Replacements in a nanobody designed against FliS

The target was the flagellar export chaperone FliS from Domibacillus.

Target sequence: MNRKQAREMYVQNAIATASPVEMASLLLQESIKCMKKAKVSMEGSNRFEQNLHLKRAQQCIMEIVPFLNEKTKEGQSVSIVYRRINAMLVEANVKSDLVLIDEAERMVSSLYQAWQDSRKPQ

Starting nanobody, numbered sequentially like the target: QVQLVESGGGLVQAGGSLRLSCAASGRTSSINIMGWFRQAPGKERDIVAAIFVRIGLAYYADSVKGRFTISRDNAKNTVYLQMNSLKPEDTAVYYCNAKVPKPGSTSLADSWGQGTQVTVSS

The two are predicted to dock like this:
């Protein structure tokens, strides 16, 4: 793809609407930030901040689900992964489990990269 | 199903500030994202900022980061754009936008306001 074709694709995407990819990427990045803050809070035994950050991470994860096409096998499979991550964050919060947060963060990072990879080269 | 009314535009000198307001009415509980777009003469309509109304997460175009702030007042169903350090290149018609997820789809439905003129003179 040449630079002219890439520029035209990018401009059209930026103008038409915020795409599901851009919105999902924003939500996943925010969730990762919140998980990192939750780990710091957990290490400092700050249960109030731990809960605040993990609930926000969960909210970001669950806001992605409406963007998925659950009529397809791929959409159903991905929806299950997001719901599993949400459940992992609930459990990590209840148990103050740093290892479970680390695993959830790795899964979210993989999903973020998958969303970025689904964008065609400009 | 959703009506949007902008206000707060006007003429301001470079370096000045303006605050835009967008009041939503109708089926406002279905709104997922609200935001601001702008269109200068002879140019395409570009995203400026958007906010996930339920969680308060905001997106900003690179050209306005650090200068503009989007916020919401859920009690009034109103979104604000605080525009600081205005430059002549910010001159445009600013449109309020609301997005509602379509069931079973990755598509979003758009509602638009009528637009408000912002003019920044040197």
């Amino acid at each position: 793809m040449n630079r002219k074709q890439a520029r035209e694709m990018y401009v059209q995407n930026a103008i038409a609407t915020a795409s599901p990819v851009e919105m999902a990427s924003l939500l996943l990045q925010e969730s990762i930030k919140c998980m990192k803050k939750a780990k710091v809070s957990m290490e400092g035994s700050n249960r109030f901040e731990q809960n605040l950050h993990l609930k926000r991470a969960q909210q970001c994860i669950m806001e992605i689900v409406p963007f998925l096409n659950e009529k397809t096998k791929e959409g159903q499979s991905v929806s299950i992964v997001y719901r599993r991550i949400n459940a992992m964050l609930v459990e990590a919060n209840v148990k103050s489990d740093l290892v479970l947060i680390d695993e959830a963060e790795r899964m979210v990072s993989s999903l973020y990269q998958a969303w970025q990879d689904s964008r065609k080269p400009q | 199903q959703v009506q949007l009314v902008e206000s707060g535009g006007g003429l301001v000198q470079a370096g000045g500030s303006l605050r835009l307001s967008c009041a939503a009415s109708g089926r406002t509980s279905s709104i997922n994202i609200m935001g601001w777009f702008r269109q200068a003469p002879g140019k395409e309509r570009d995203i400026v900022a958007a906010i996930f109304v339920r969680i308060g997460l905001a997106y900003y175009a690179d050209s306005v980061k650090g200068r503009f702030t989007i916020s919401r007042d859920n009690a009034k169903n109103t979104v604000y754009l605080q525009m600081n350090s205005l430059k002549p290149e910010d001159t445009a018609v600013y449109y309020c936008n609301a997005k509602v997820p379509k069931p079973g789809s990755t598509s979003l439905a758009d509602s638009w306001g009528q637009g408000t003129q912002v003019t920044v003179s040197s």

All structures and binding effects here were computed, not measured.

In the first round, K99Q and T106S in the binder's CDR3 were predicted to raise affinity. Lys99 had only grazed the target's Ala18, whereas Gln99 packed against it. Ser106 traded faint contact with the target's Pro20 and Phe67 for equally faint contact with Pro66, Leu68 and Glu70. The pose also shifted, bringing the binder's Ile33 and Phe52 onto the target's Phe67, so the gain may have reflected a different overall seating. This variant became the parent, the design on which subsequent replacements were made.

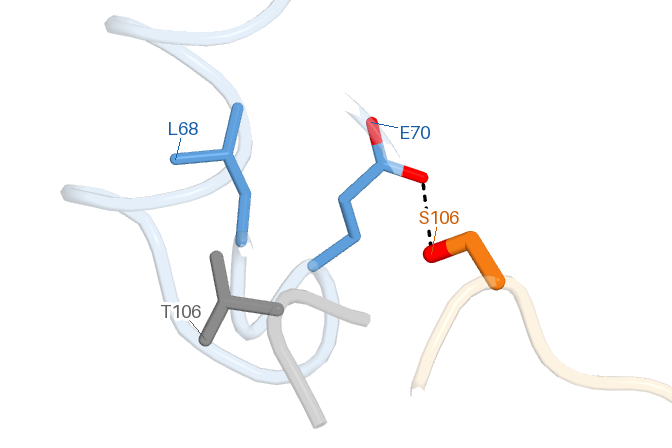
T106S near the target's Leu68 and Glu70, with the old binder laid onto the new pose, the old side chain gray, the new one orange and target residues blue. The close-ups each come from a single predicted structure, whose polar contacts are dashed; the text follows the consensus of the predictions, so the two can differ.

D110I, next, seemed to hurt predicted binding severely, and the parent was kept. The binder's Asp110 had hydrogen-bonded to both the backbone and the side chain of the target's Thr17. Isoleucine's side chain can make neither bond, and the variant could not be placed reliably. As this was a lone replacement, it pointed to Asp110 as a polar anchor.

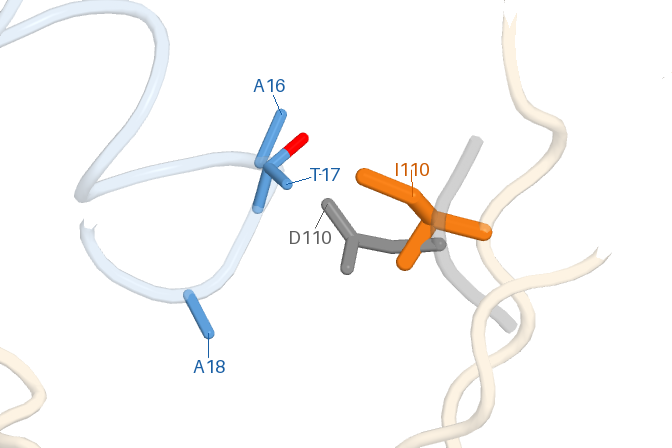
D110I laid onto the parent's pose, beside the target's Ala16, Thr17 and Ala18.

Introducing F52M, Y59F and D110E sharply lowered predicted affinity, and they were discarded. In CDR2, Phe52 had rested on the target's Met23, Leu27 and Phe67, and Tyr59 on its Glu22 and Met23. The replacements removed a ring, removed a hydroxyl and lengthened the acid at position 110. With no dependable pose, their effects could not be separated.

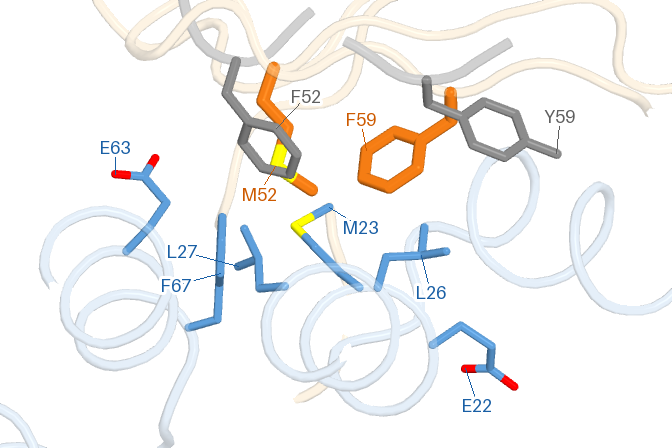
F52M and Y59F with the target's Glu22, Met23, Leu26, Leu27, Glu63 and Phe67.

Carrying N32Y, I33S and P103G, the binder was predicted to bind better than the parent. In CDR1, Asn32 had only brushed the target's Pro66, while Tyr32 packed on both Pro66 and Glu63. Ser33 gave up isoleucine's contact with the target's Phe67, and position 103 had no lasting contact before or after. The framework's Phe37 and Ile47 also settled onto the target's Ser19. The new ring was a plausible contributor, though it was not tested alone. All three replacements went into the new parent.

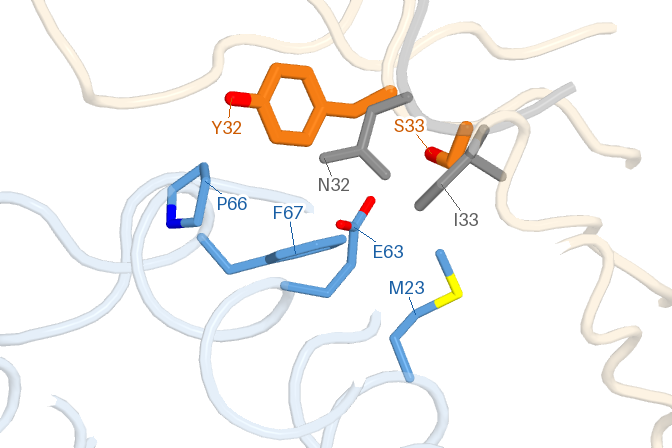
N32Y and I33S with the target's Met23, Glu63, Pro66 and Phe67.

Per the model, binding moved far downward after F52L and D110E, so neither was retained. The binder's Phe52 had spanned the target's Met23, Leu26, Leu27, Glu63 and Phe67, but the smaller leucine reached only Met23 and Leu27. Glu110 kept aspartate's hydrogen bond to the backbone of the target's Ala18 while losing the packing on Thr17. Poorer coverage of the hydrophobic patch, an overlong acid or both could have been responsible.

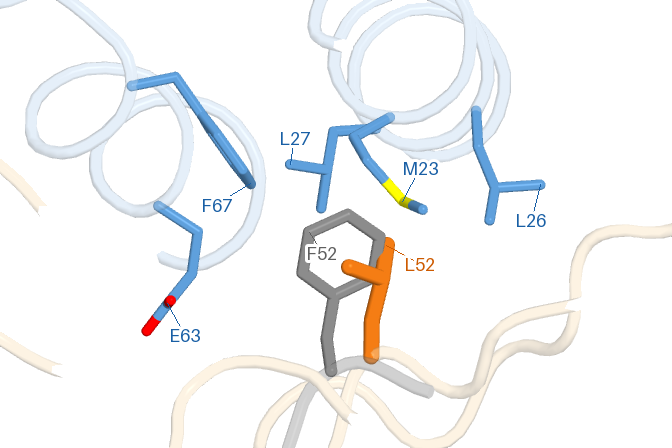
F52L with the target's Met23, Leu26, Leu27, Glu63 and Phe67.

L108M and D110S were expected to lower affinity greatly and were also dropped. The binder's Leu108 had packed on the target's Pro66 and Phe67 and made a backbone-to-backbone hydrogen bond with Pro66. Methionine retained only the Pro66 packing. Ser110, short and uncharged, held no stable contact, and the framework came away from the target's Ser19. CDR3 appeared to have loosened its hold on two parts of the site at once.

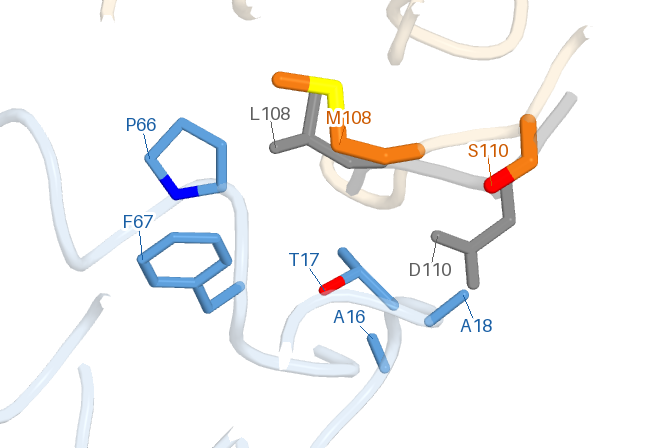
L108M and D110S with the target's Ala16, Thr17, Ala18, Pro66 and Phe67.

In the seventh round, F52L, S106L and D110H looked very harmful to predicted binding, and the parent stood. The binder's Ser106 had by then formed a hydrogen bond to the target's Glu70, which a leucine side chain cannot supply. The ring at 52 and the acid at 110 were removed too, and the model found no convincing arrangement.

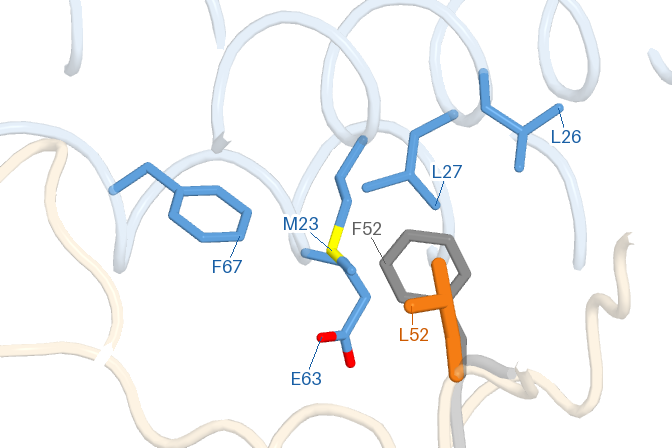
F52L among the target's Met23, Leu26, Leu27, Glu63 and Phe67.

Introducing R54T and Y59N reduced predicted affinity steeply, again leaving the parent in place. The binder's Arg54 had formed a salt bridge with the target's Glu63, and Tyr59 had packed on the target's Glu22. Threonine lacks arginine's charge and reach, and asparagine offers much less surface than tyrosine. Either loss might have explained why the pose became uncertain.

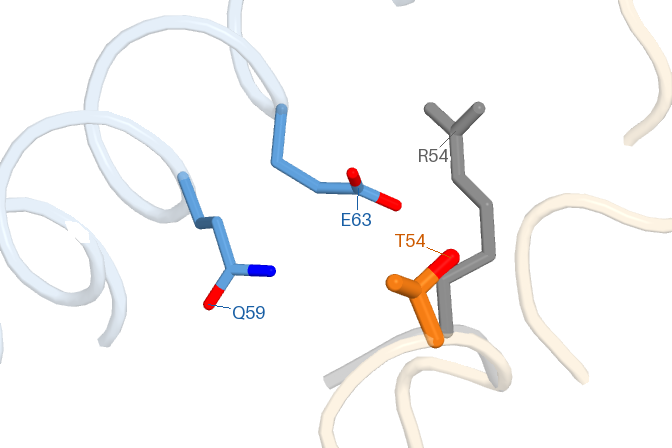
R54T laid onto the parent's pose, near the target's Gln59 and Glu63.

With Y32W, Y59T and S107R, the binder was predicted to bind far worse than the parent, and the set was abandoned. The binder's Ser107 had hydrogen-bonded to the target's backbone at Leu68 and Glu70, a close approach that probably suited a small residue. The other replacements enlarged the ring on the target's Glu63 and Pro66 and removed the ring on Glu22. No trustworthy pose emerged to show which mattered.

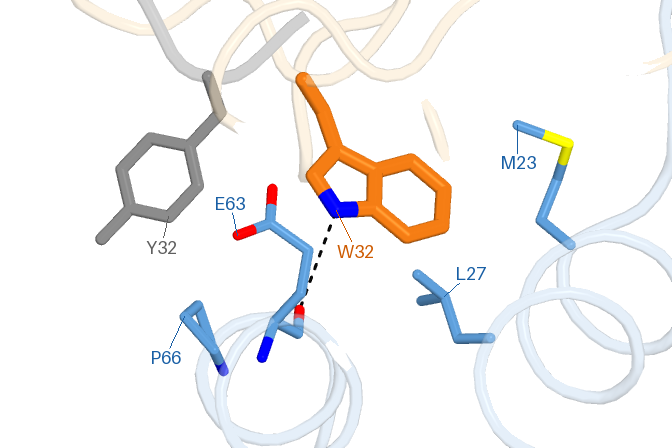
Y32W with the target's Met23, Leu27, Glu63 and Pro66.

Modelled binding fell a long way after Y32F, I55P and Y59W, and none was carried forward. The binder's Ile55 had packed on the target's Gln59 and hydrogen-bonded through its backbone to Arg56. Proline restricts the backbone and may have distorted CDR2, while tryptophan may have been too bulky beside the target's Glu22. Both explanations remained guesses, because the variant had no reliable placement.

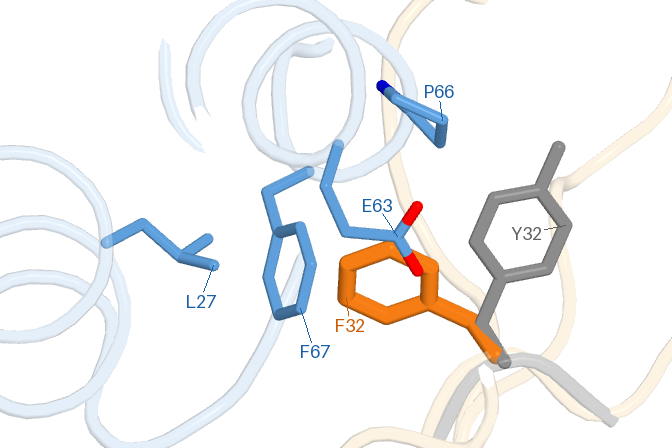
Y32F laid onto the parent's pose, with the target's Leu27, Glu63, Pro66 and Phe67.

Y32L and S107R were expected to weaken affinity substantially, and the parent was unchanged. Leu32 packed on the target's Pro66 and Phe67 but no longer on Glu63. Arg107 lay against the target's Asn69 without serine's hydrogen bonds to the backbone, and the binder's neighboring Ser106 lost its bond to Glu70. A nearby target acid was apparently not enough to make a long, positive side chain useful here.

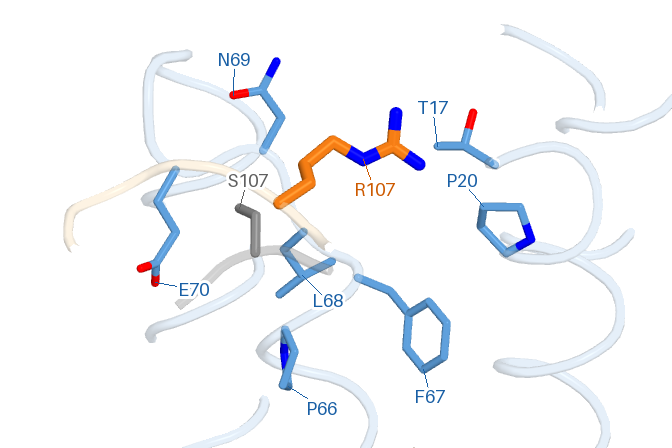
S107R with target residues including Pro66, Phe67, Leu68, Asn69 and Glu70.

S29F, in the twelfth round, seemed about neutral for predicted binding and was not adopted. Neither serine nor phenylalanine at this CDR1 position stayed in contact with the target, so the added hydrophobic surface presumably had nothing to pack against.

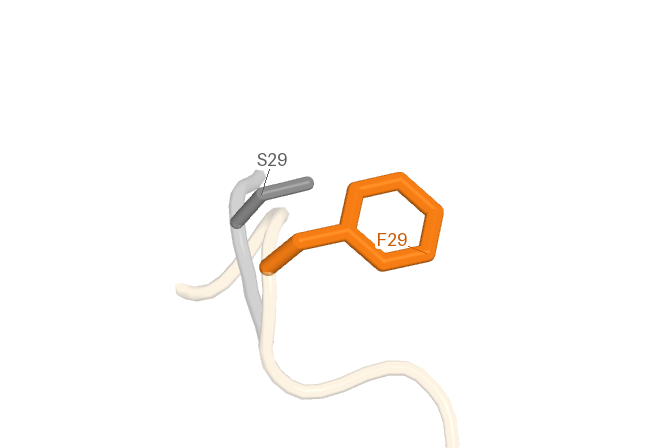
S29F, with no target residue close enough to be drawn.

Introducing Y32F and A109D lowered predicted affinity, and the parent was retained. Phe32 preserved tyrosine's packing on the target's Glu63 and Pro66 and added Phe67, so the ring's contacts did not explain the decline. Ala109 had lightly touched the target's Thr17, whereas Asp109 found no partner. The binder's Gln99 also left Thr17, and its Ser107 lost the bond to the target's Leu68 backbone. The new charge may have unsettled CDR3, although the missing hydroxyl at 32 could not be excluded.

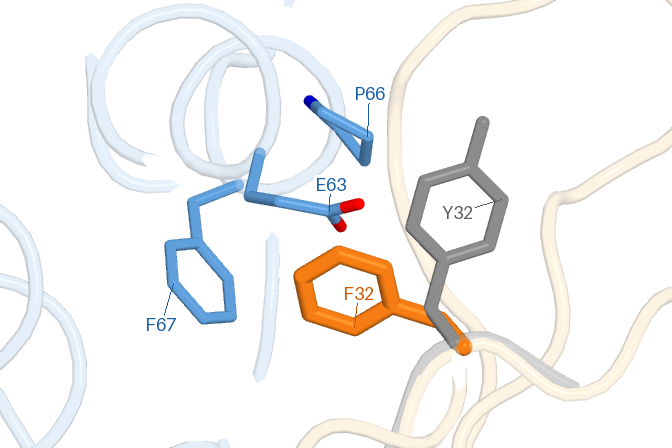
Y32F with the target's Glu63, Pro66 and Phe67.

Bearing L57K and Y59F, the binder was modelled as binding far worse than the parent, and both were set aside. The binder's Leu57 had packed on the target's Leu26, Leu27 and Glu30. Lysine gained a salt bridge to Glu30 but gave up that packing and sat near the target's likewise positive Arg56. Phe59 moved from the target's Glu22 to Leu26, Leu27 and Glu30, while the framework left Ala18 and Ser19. The salt bridge apparently did not compensate for this rearrangement.

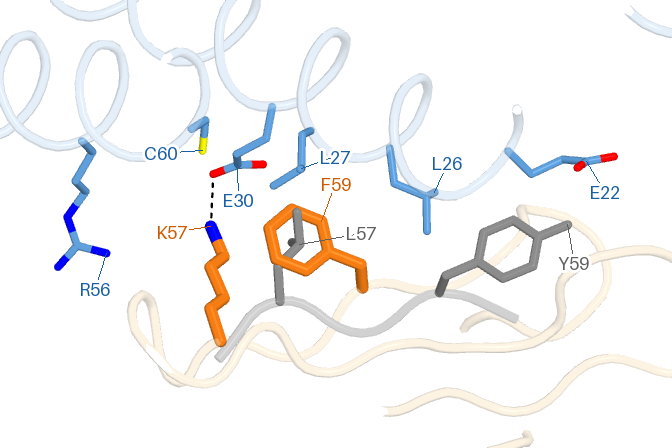
L57K and Y59F with the target's Glu22, Leu26, Leu27, Glu30, Arg56 and Cys60.

Per the model, binding moved upward after P101Y, which was kept. The binder's Pro101 had made no persistent contact, whereas Tyr101 packed on the target's Pro66. Aromatic rings pack well against proline, and this likely outweighed the loss of the binder's Gln99 contact with the target's Thr17 and of its Ser107 bond to the Glu70 backbone.

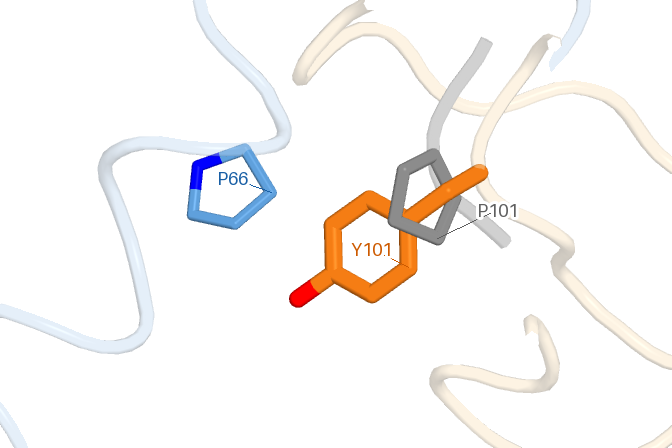
P101Y with the target's Pro66.

That variant was the best overall, combining N32Y, I33S, K99Q, P101Y, P103G and T106S. It was predicted to bind far better than the starting design, with moderate confidence in the interface.

Final sequence: QVQLVESGGGLVQAGGSLRLSCAASGRTSSIYSMGWFRQAPGKERDIVAAIFVRIGLAYYADSVKGRFTISRDNAKNTVYLQMNSLKPEDTAVYYCNAQVYKGGSSSLADSWGQGTQVTVSS

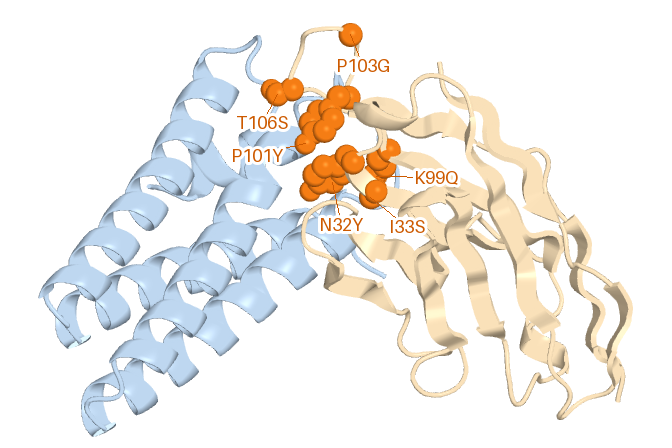
The final complex, with the target pale blue, the binder pale orange and side chains that differ from the start as orange spheres.

For this target, the predictions favored hydrophobic cover over the helical patch at Met23, Leu26 and Leu27, supplied by the binder's Phe52, Leu57 and Tyr59. They also favored tyrosines at binder positions 32 and 101 against the target's Pro66, with Leu108 on Pro66 and Phe67. On the target's loop from Thr17 to Ser19, the preferred partners were the binder's short acid Asp110 and neutral Gln99, supported by framework Phe37, Ile47 and Trp112. The favored design also kept Arg54 paired with the target's Glu63, Ile55 by its Arg56 and Gln59, and small hydroxyl side chains at 106 and 107 near its Glu70.

The clearest thing to avoid was replacing the binder's Asp110, since every variant that did so was predicted to be far worse, including one with no other change. Replacing Phe52 or Tyr59, or adding charge at binder positions 57, 107 or 109, was also disfavored, though only ever in combination. Added bulk was predicted to help at 101, where it reached the target, and to do little at 29, where it did not.